# Fitting a nanobody to the strands of a DUF371 protein

How do you grip a surface made largely of β-strands, where greasy side chains lie among polar and charged ones? A binder has to cover the hydrophobic parts without burying a polar group that then has no partner. That was the problem posed by our target, a DUF371 domain-containing protein from the Asgard group.

The target sequence: MFHCSFTARGHENILATHKTTLELTSEKTLTKRGNCIVGVASSLTLDQFDQKIKKIVKSENTRIILHMNIDSVCEVIEGRGSRGLTYTDQKSMVIRKSSFECDRTLMVNADKASVDLKRDFVQLAKDPRRVILCKIDFLIE

The starting nanobody: EVQLVESGGGVVQPGGSLRLSCVASRITYRLYFMAWYRQTPGNQRDWLATINIEGLATYADSVKGRFTVSRDNAKNTVYLQMNSLRPEDTALYYCRDNVRDYWGQGTLVTVSS

Predicted structure:
Amino acid sequence: MFHCSFTARGHENILATHKTTLELTSEKTLTKRGNCIVGVASSLTLDQFDQKIKKIVKSENTRIILHMNIDSVCEVIEGRGSRGLTYTDQKSMVIRKSSFECDRTLMVNADKASVDLKRDFVQLAKDPRRVILCKIDFLIE
Amino acid sequence: EVQLVESGGGVVQPGGSLRLSCVASRITYRLYFMAWYRQTPGNQRDWLATINIEGLATYADSVKGRFTVSRDNAKNTVYLQMNSLRPEDTALYYCRDNVRDYWGQGTLVTVSS
Repeated sequence: MFHCSFTARGHENILATHKTTLELTSEKTLTKRGNCIVGVASSLTLDQFDQKIKKIVKSENTRIILHMNIDSVCEVIEGRGSRGLTYTDQKSMVIRKSSFECDRTLMVNADKASVDLKRDFVQLAKDPRRVILCKIDFLIE
Repeated sequence: EVQLVESGGGVVQPGGSLRLSCVASRITYRLYFMAWYRQTPGNQRDWLATINIEGLATYADSVKGRFTVSRDNAKNTVYLQMNSLRPEDTALYYCRDNVRDYWGQGTLVTVSS
């Protein structure tokens, strides 16, 4: 079992309305066209993960669990690793309900996308002064 | 189930300091996000601070600069250091596991002359 903690920030243009994806980005800017983005200014990018983590996420038997906390509200999202996960992107970390794999994909077959987040979490995320405390667990088998 | 017990409340004069403790027992999982809240009669519980398992904390604007949250993971304890206390800080103070929504029973802080 491995874990990693990092932070992101709120942004006034966060909508969290995308039906199949959820994204944390290292970029500090966001327009309302980015409706899958739920946090900006992420302090961690996929390319920065430990090599041990990059190895284990290439398996469908790896559970990947994202926790996000703003103030008093917590969200938990679980998905799976996949053979095609590279963890090479330098900006985007994307959770997908589908099985689609690309360099930006953190997990596949997730149980939530951005539209599924509690709206009180999303409302807090609209404040750029809010810090989103993030943690990802990687559980084998 | 996890059990959270707060302590360290009491009566203090304005300008004074108190340190609250929250001891967790019966732990079967990691306490990733622990938080402090307070409540005055007739009001909702107000969030004060959240600390992650690695010690990084966030604070409500009303207490930033005066309150500091910390933790000792070896003792499964979270602390709230309260400085420059004011009469409006009088409240019942709770700790909470934000992930699993478990609360302690609270410890009373009274700030008066």

Residues are numbered sequentially along each chain, with no antibody numbering scheme. Every structure and outcome you will meet was computed from models of the interface, and none was measured.

At the start, the nanobody's three CDR loops and part of its framework lay against the target's strands and the loop carrying D71 and S72. Each mutant was made from the best design so far, which I will call the template, and compared with it.

## F33Y

Let's begin in CDR1, where F33 became tyrosine. The phenylalanine had rested against the target's H67, N69, C74, L133 and C134.

The mutant scored far below the template and was dropped. It had no reliable predicted pose, so there were no new contacts to inspect. Since tyrosine adds only a hydroxyl, I would infer that this spot lacked either room or a partner for it.

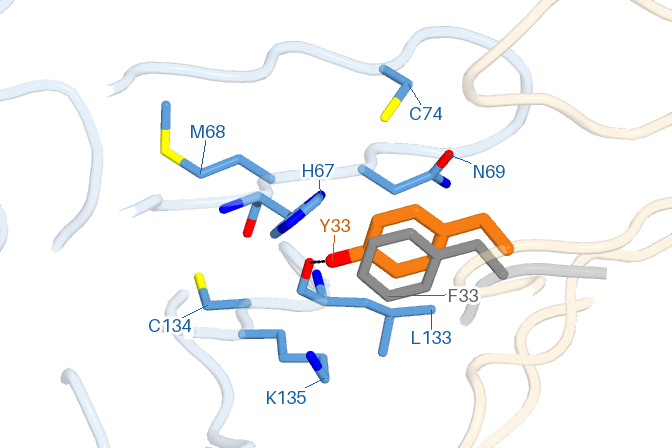
F33Y among target H67, M68, N69, C74, L133, C134 and K135, with the old side chain in gray, the new one in orange and target residues in blue. Only one of the repeated predictions is pictured each time, with dashes for its possible hydrogen bonds; the text follows the consensus of the predictions, so the two can differ.

## N52L

In CDR2, N52 had no steady contact with the target. The replacement was leucine, similar in size but nonpolar.

This mutant was predicted to bind more tightly, and it became the template. L52 leaned on the target's K135, and binder Y32 and F33 picked up target H67 and M68 respectively, although binder R30 lost its hydrogen bond to target H3. Lysine has a long hydrocarbon stem beneath its charge, which probably suited leucine better than an amide.

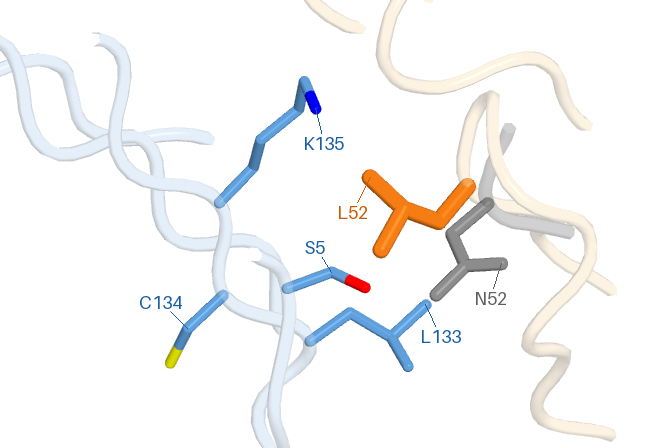
N52L beside target S5, L133, C134 and K135.

## T50D

Also in CDR2, T50 hydrogen-bonded to the backbone of target D71 and touched target L133. Here it became aspartate.

The mutant underperformed badly in silico, with no trustworthy pose, and T50 stayed. A negative charge would plausibly be unwelcome between an acidic residue and a leucine, and a carboxylate cannot donate a hydrogen bond as threonine can.

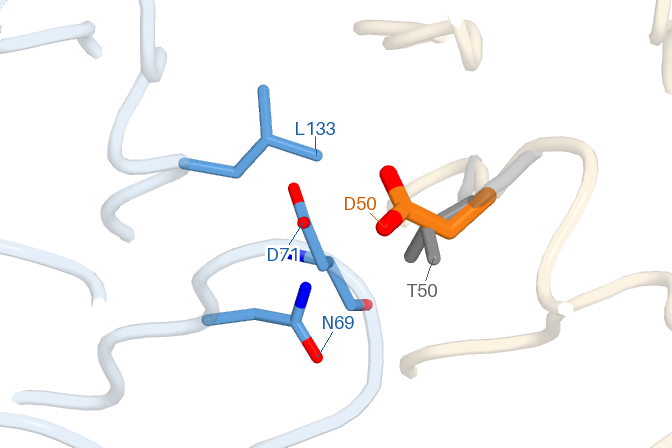
T50D laid onto the earlier design's pose, with target N69, D71 and L133.

## V99T

Over in CDR3, V99 only grazed the target's C74. Threonine kept the branched shape while exchanging a methyl for a hydroxyl.

The modelled interaction got stronger, so T99 joined L52 in the template. It brushed target C74 and V76. Elsewhere, binder E54 gained a hydrogen bond to target S5, and binder R30 moved away from the like charge of target K135. A lightly engaged position may prefer some polarity, but its own contacts hardly explain the gain.

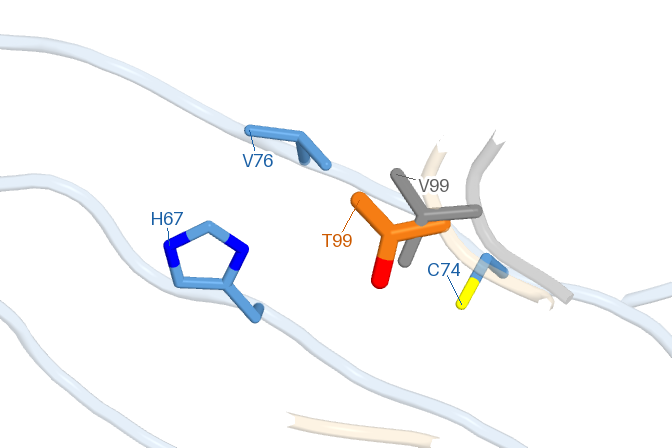
V99T near target H67, C74 and V76.

## Y32F

Back in CDR1, Y32 lay against target H67, K135 and D137 and hydrogen-bonded to D137. Phenylalanine removed its hydroxyl.

The mutant was predicted to bind more weakly and was set aside. F32 kept H67 and K135 but lost D137, which formed a salt bridge with binder R30 instead, bringing that arginine close to target K135. Perhaps a ring beside these charged residues needed a hydrogen bond to earn its place.

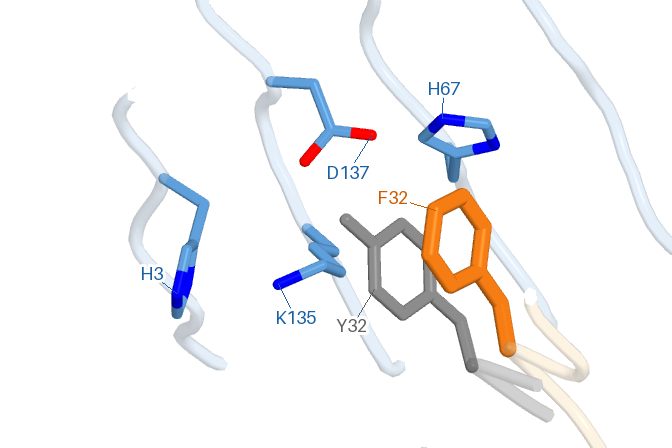
Y32F with target H3, H67, K135 and D137.

## L52Y

In this template, binder L52 made only light contact with target S5, L133, C134 and K135. The replacement was the much larger tyrosine.

The modelled interaction got far weaker, and leucine remained. Y52 pressed against target S5 and L133 and hydrogen-bonded to the backbone of C134. But binder W47 lost its hydrogen bond to the backbone of target D71, and binder T58 left target V131 and L133. The ring seems to have won local contacts by unseating other parts of the nanobody.

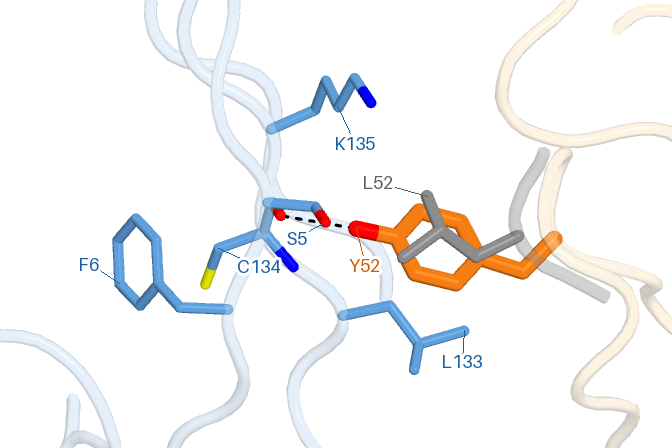
L52Y alongside target S5, F6, L133, C134 and K135.

## T50G

Binder T50, still hydrogen-bonded to the backbone of target D71, now became glycine, which has no side chain.

This mutant was predicted to bind far worse, could not be placed with confidence, and was discarded. Charge could not be blamed this time. Taken with aspartate, the result suggested that threonine itself mattered, probably for its hydroxyl and its compact, strand-friendly shape.

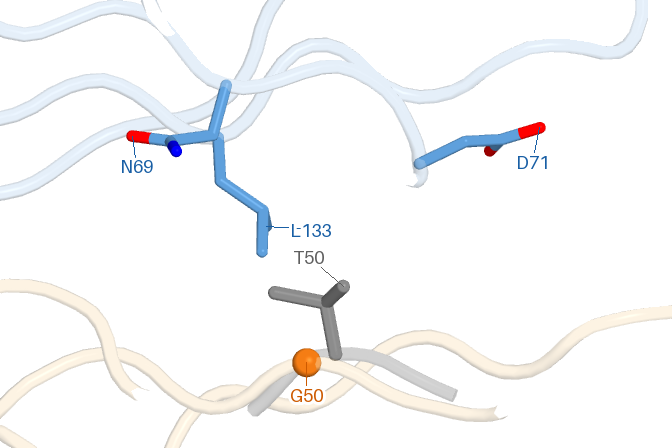
T50G with target N69, D71 and L133.

## Y32V

Binder Y32 still touched target H67, K135 and D137, with a hydrogen bond to D137. Valine removed both the hydroxyl and the ring.

The mutant outperformed the template in silico, and V32 was carried forward with L52 and T99. Valine touched only target H67. Binder R30 formed a salt bridge with target D137, close to K135, and binder T50 regained target L133, while binder E54 and L56 lost target S5 and L133 respectively.

Notice that phenylalanine had produced the same salt bridge, so that alone cannot explain the gain, and the tyrosine's hydrogen bond was evidently dispensable. My reading is that a ring here carried a crowding cost, which the hydroxyl partly repaid and valine avoided.

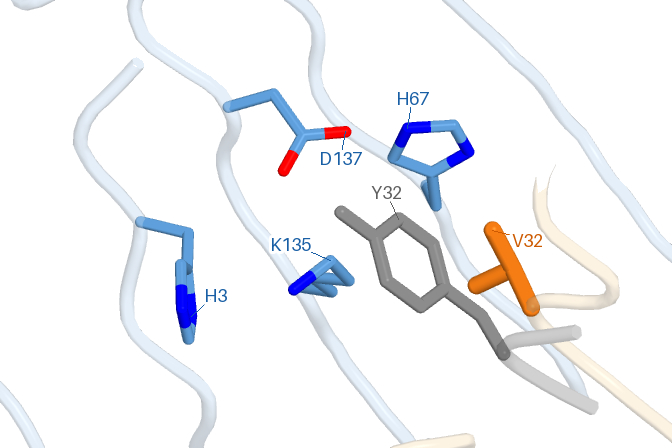
Y32V with target H3, H67, K135 and D137.

## L52Y

With valine at binder position 32, L52 rested on target K135. Tyrosine was tried in this new setting.

The mutant scored far below the template, which kept its leucine. Y52 hydrogen-bonded to target S5 and to the backbone of C134 and K135. Meanwhile, binder V32, T50 and E54 lost target H67, L133 and H3 respectively. In both settings, then, the ring's new bonds apparently came at its neighbours' expense.

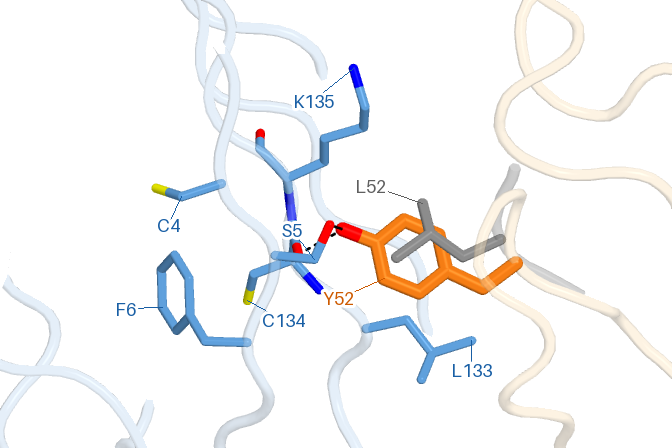
L52Y beside target C4, S5, F6, L133, C134 and K135.

## I53R

Next door in CDR2, I53 also lay against the target's K135. It became arginine, long and positively charged.

Predicted binding was essentially unchanged, and the template stood. R53 only skimmed K135, while binder R30 lost both its salt bridge to target D137 and its uncomfortable closeness to K135. Those changes may have cancelled, with the arginine free to turn toward solvent.

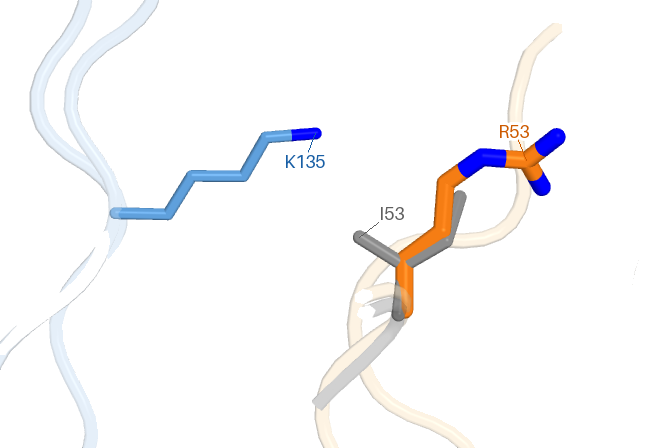
I53R next to target K135.

## I53V

The same isoleucine, resting on target K135, was shortened to valine.

This mutant scored about level with the template and was not adopted. V53 preserved the contact with K135, so the extra carbon apparently contributed little.

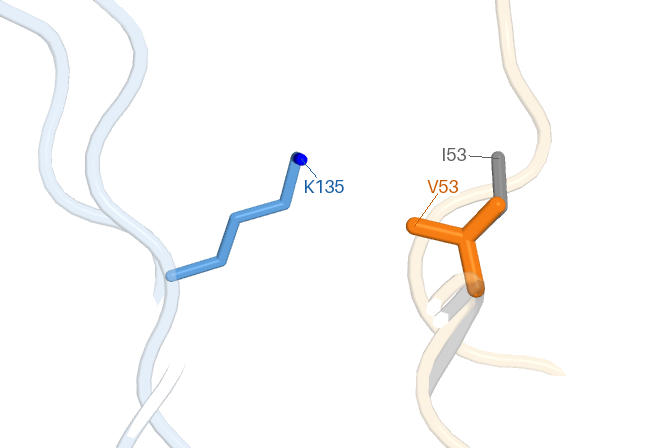
I53V next to target K135.

## T99Y

In CDR3, T99 lightly touched target C74 and V76. Tyrosine offered a hydroxyl on a far larger frame.

The modelled interaction held about steady, so threonine stayed. Y99 settled more fully against both residues, and binder L56 reached target S5. There was evidently room for a ring, but covering more surface brought no clear reward.

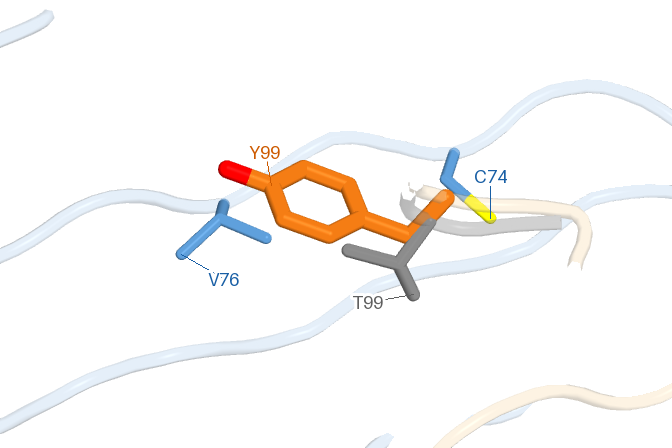
T99Y with target C74 and V76.

## T58N

At the far end of CDR2, T58 sat against target V131 and L133. The replacement was asparagine.

In silico, the mutant performed much like the template, which was retained. N58 kept both contacts, and binder L56 again touched target S5. This part of the hydrophobic patch seemed content with either modest, neutral side chain.

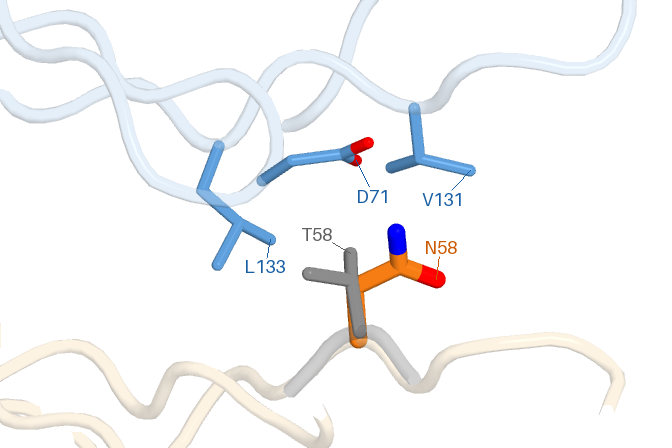
T58N near target D71, V131 and L133.

## R30E

In CDR1, R30 formed a salt bridge with target D137 while sitting close to target K135. Glutamate reversed its charge.

The mutant was predicted to bind about as well, and R30 remained. E30 paired with K135 but now sat near the like charge of D137. Binder E54 lost its own salt bridge to K135, and binder T50 lost target L133. With opposite charges side by side on the target, either sign probably bought an attraction along with a repulsion.

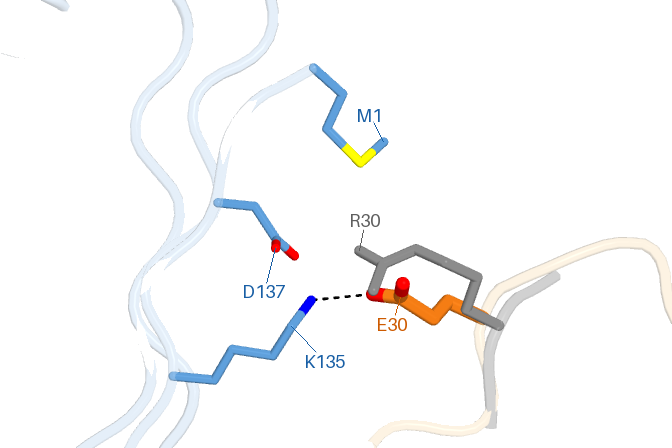
R30E with target M1, K135 and D137.

## F33S

Binder F33 now covered target H67, M68, N69, C74 and L133. Serine put a small polar group in place of the ring.

The mutant was predicted to bind far more weakly and was not kept. S33 hydrogen-bonded to target N69, but the ring's broad contact vanished, as did binder N98's hydrogen bond to N69. Together with tyrosine, this suggested a spot that wanted a large, wholly nonpolar side chain.

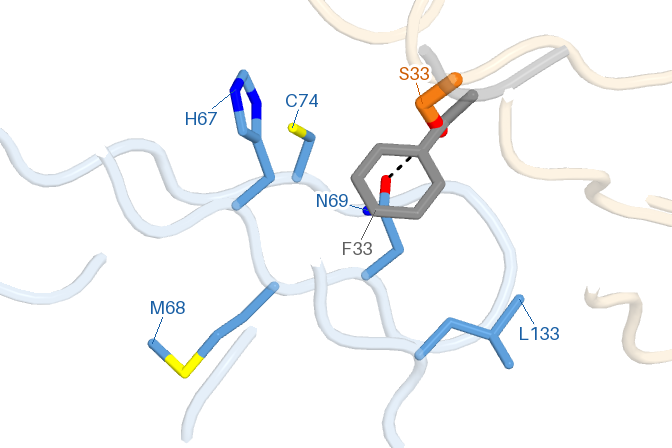
F33S among target H67, M68, N69, C74 and L133.

## L52T

Binder L52, lying against target K135, became the shorter, more polar threonine.

It underperformed the template by a wide margin in silico, so leucine stayed. T52 touched target L133 instead of K135, and binder E54 gained a hydrogen bond to target S5. Threonine probably lacked the nonpolar reach to cover the lysine's stem.

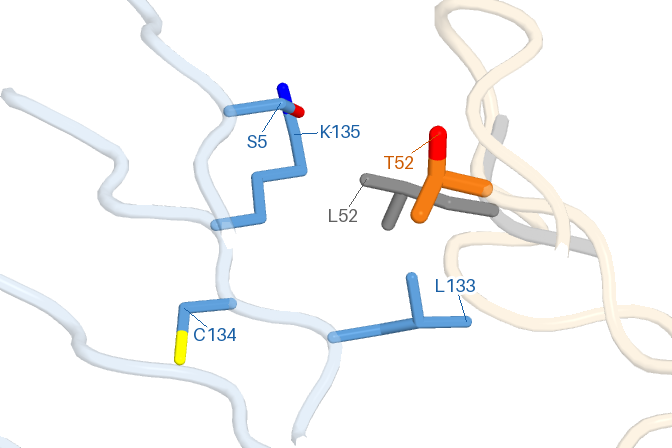
L52T beside target S5, L133, C134 and K135.

## Y32V+N52L+V99T

The best design overall carried Y32V+N52L+V99T. It was predicted to bind far better than the starting nanobody, with a confidently modelled interface.

Its sequence: EVQLVESGGGVVQPGGSLRLSCVASRITYRLVFMAWYRQTPGNQRDWLATILIEGLATYADSVKGRFTVSRDNAKNTVYLQMNSLRPEDTALYYCRDNTRDYWGQGTLVTVSS

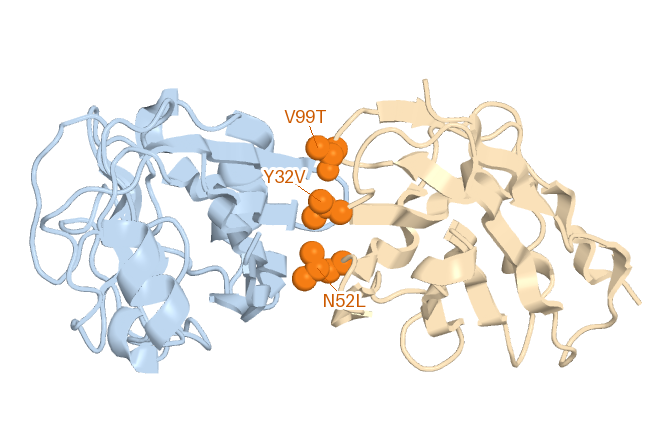
The whole final complex, with the target in pale blue, the binder in pale orange and the side chains that differ from the start as orange spheres.

## What this target wants from a binder

The predictions favor phenylalanine at binder position 33, covering the target's strands around H67, C74 and L133, and threonine at 50, bonded to the backbone of target D71. Binder W47, R96 and N98 also held the backbone of the D71 and S72 loop, though they were never replaced.

At binder position 52, the models favor a medium-sized nonpolar side chain against target K135, with leucine ahead of asparagine, threonine and tyrosine. At 32, they prefer small, nonpolar valine to either ring. At 99, threonine edged out of the comparison with valine as the better choice, and tyrosine did about as well as threonine. Positions 30, 53 and 58 tolerated the replacements tried, without gain.

The predictions argue against a hydroxyl or a small side chain at 33, aspartate or glycine at 50, and a ring or a short polar group at 52. They also caution against chasing hydrogen bonds, because at both 33 and 52 a new one accompanied much weaker modelled binding.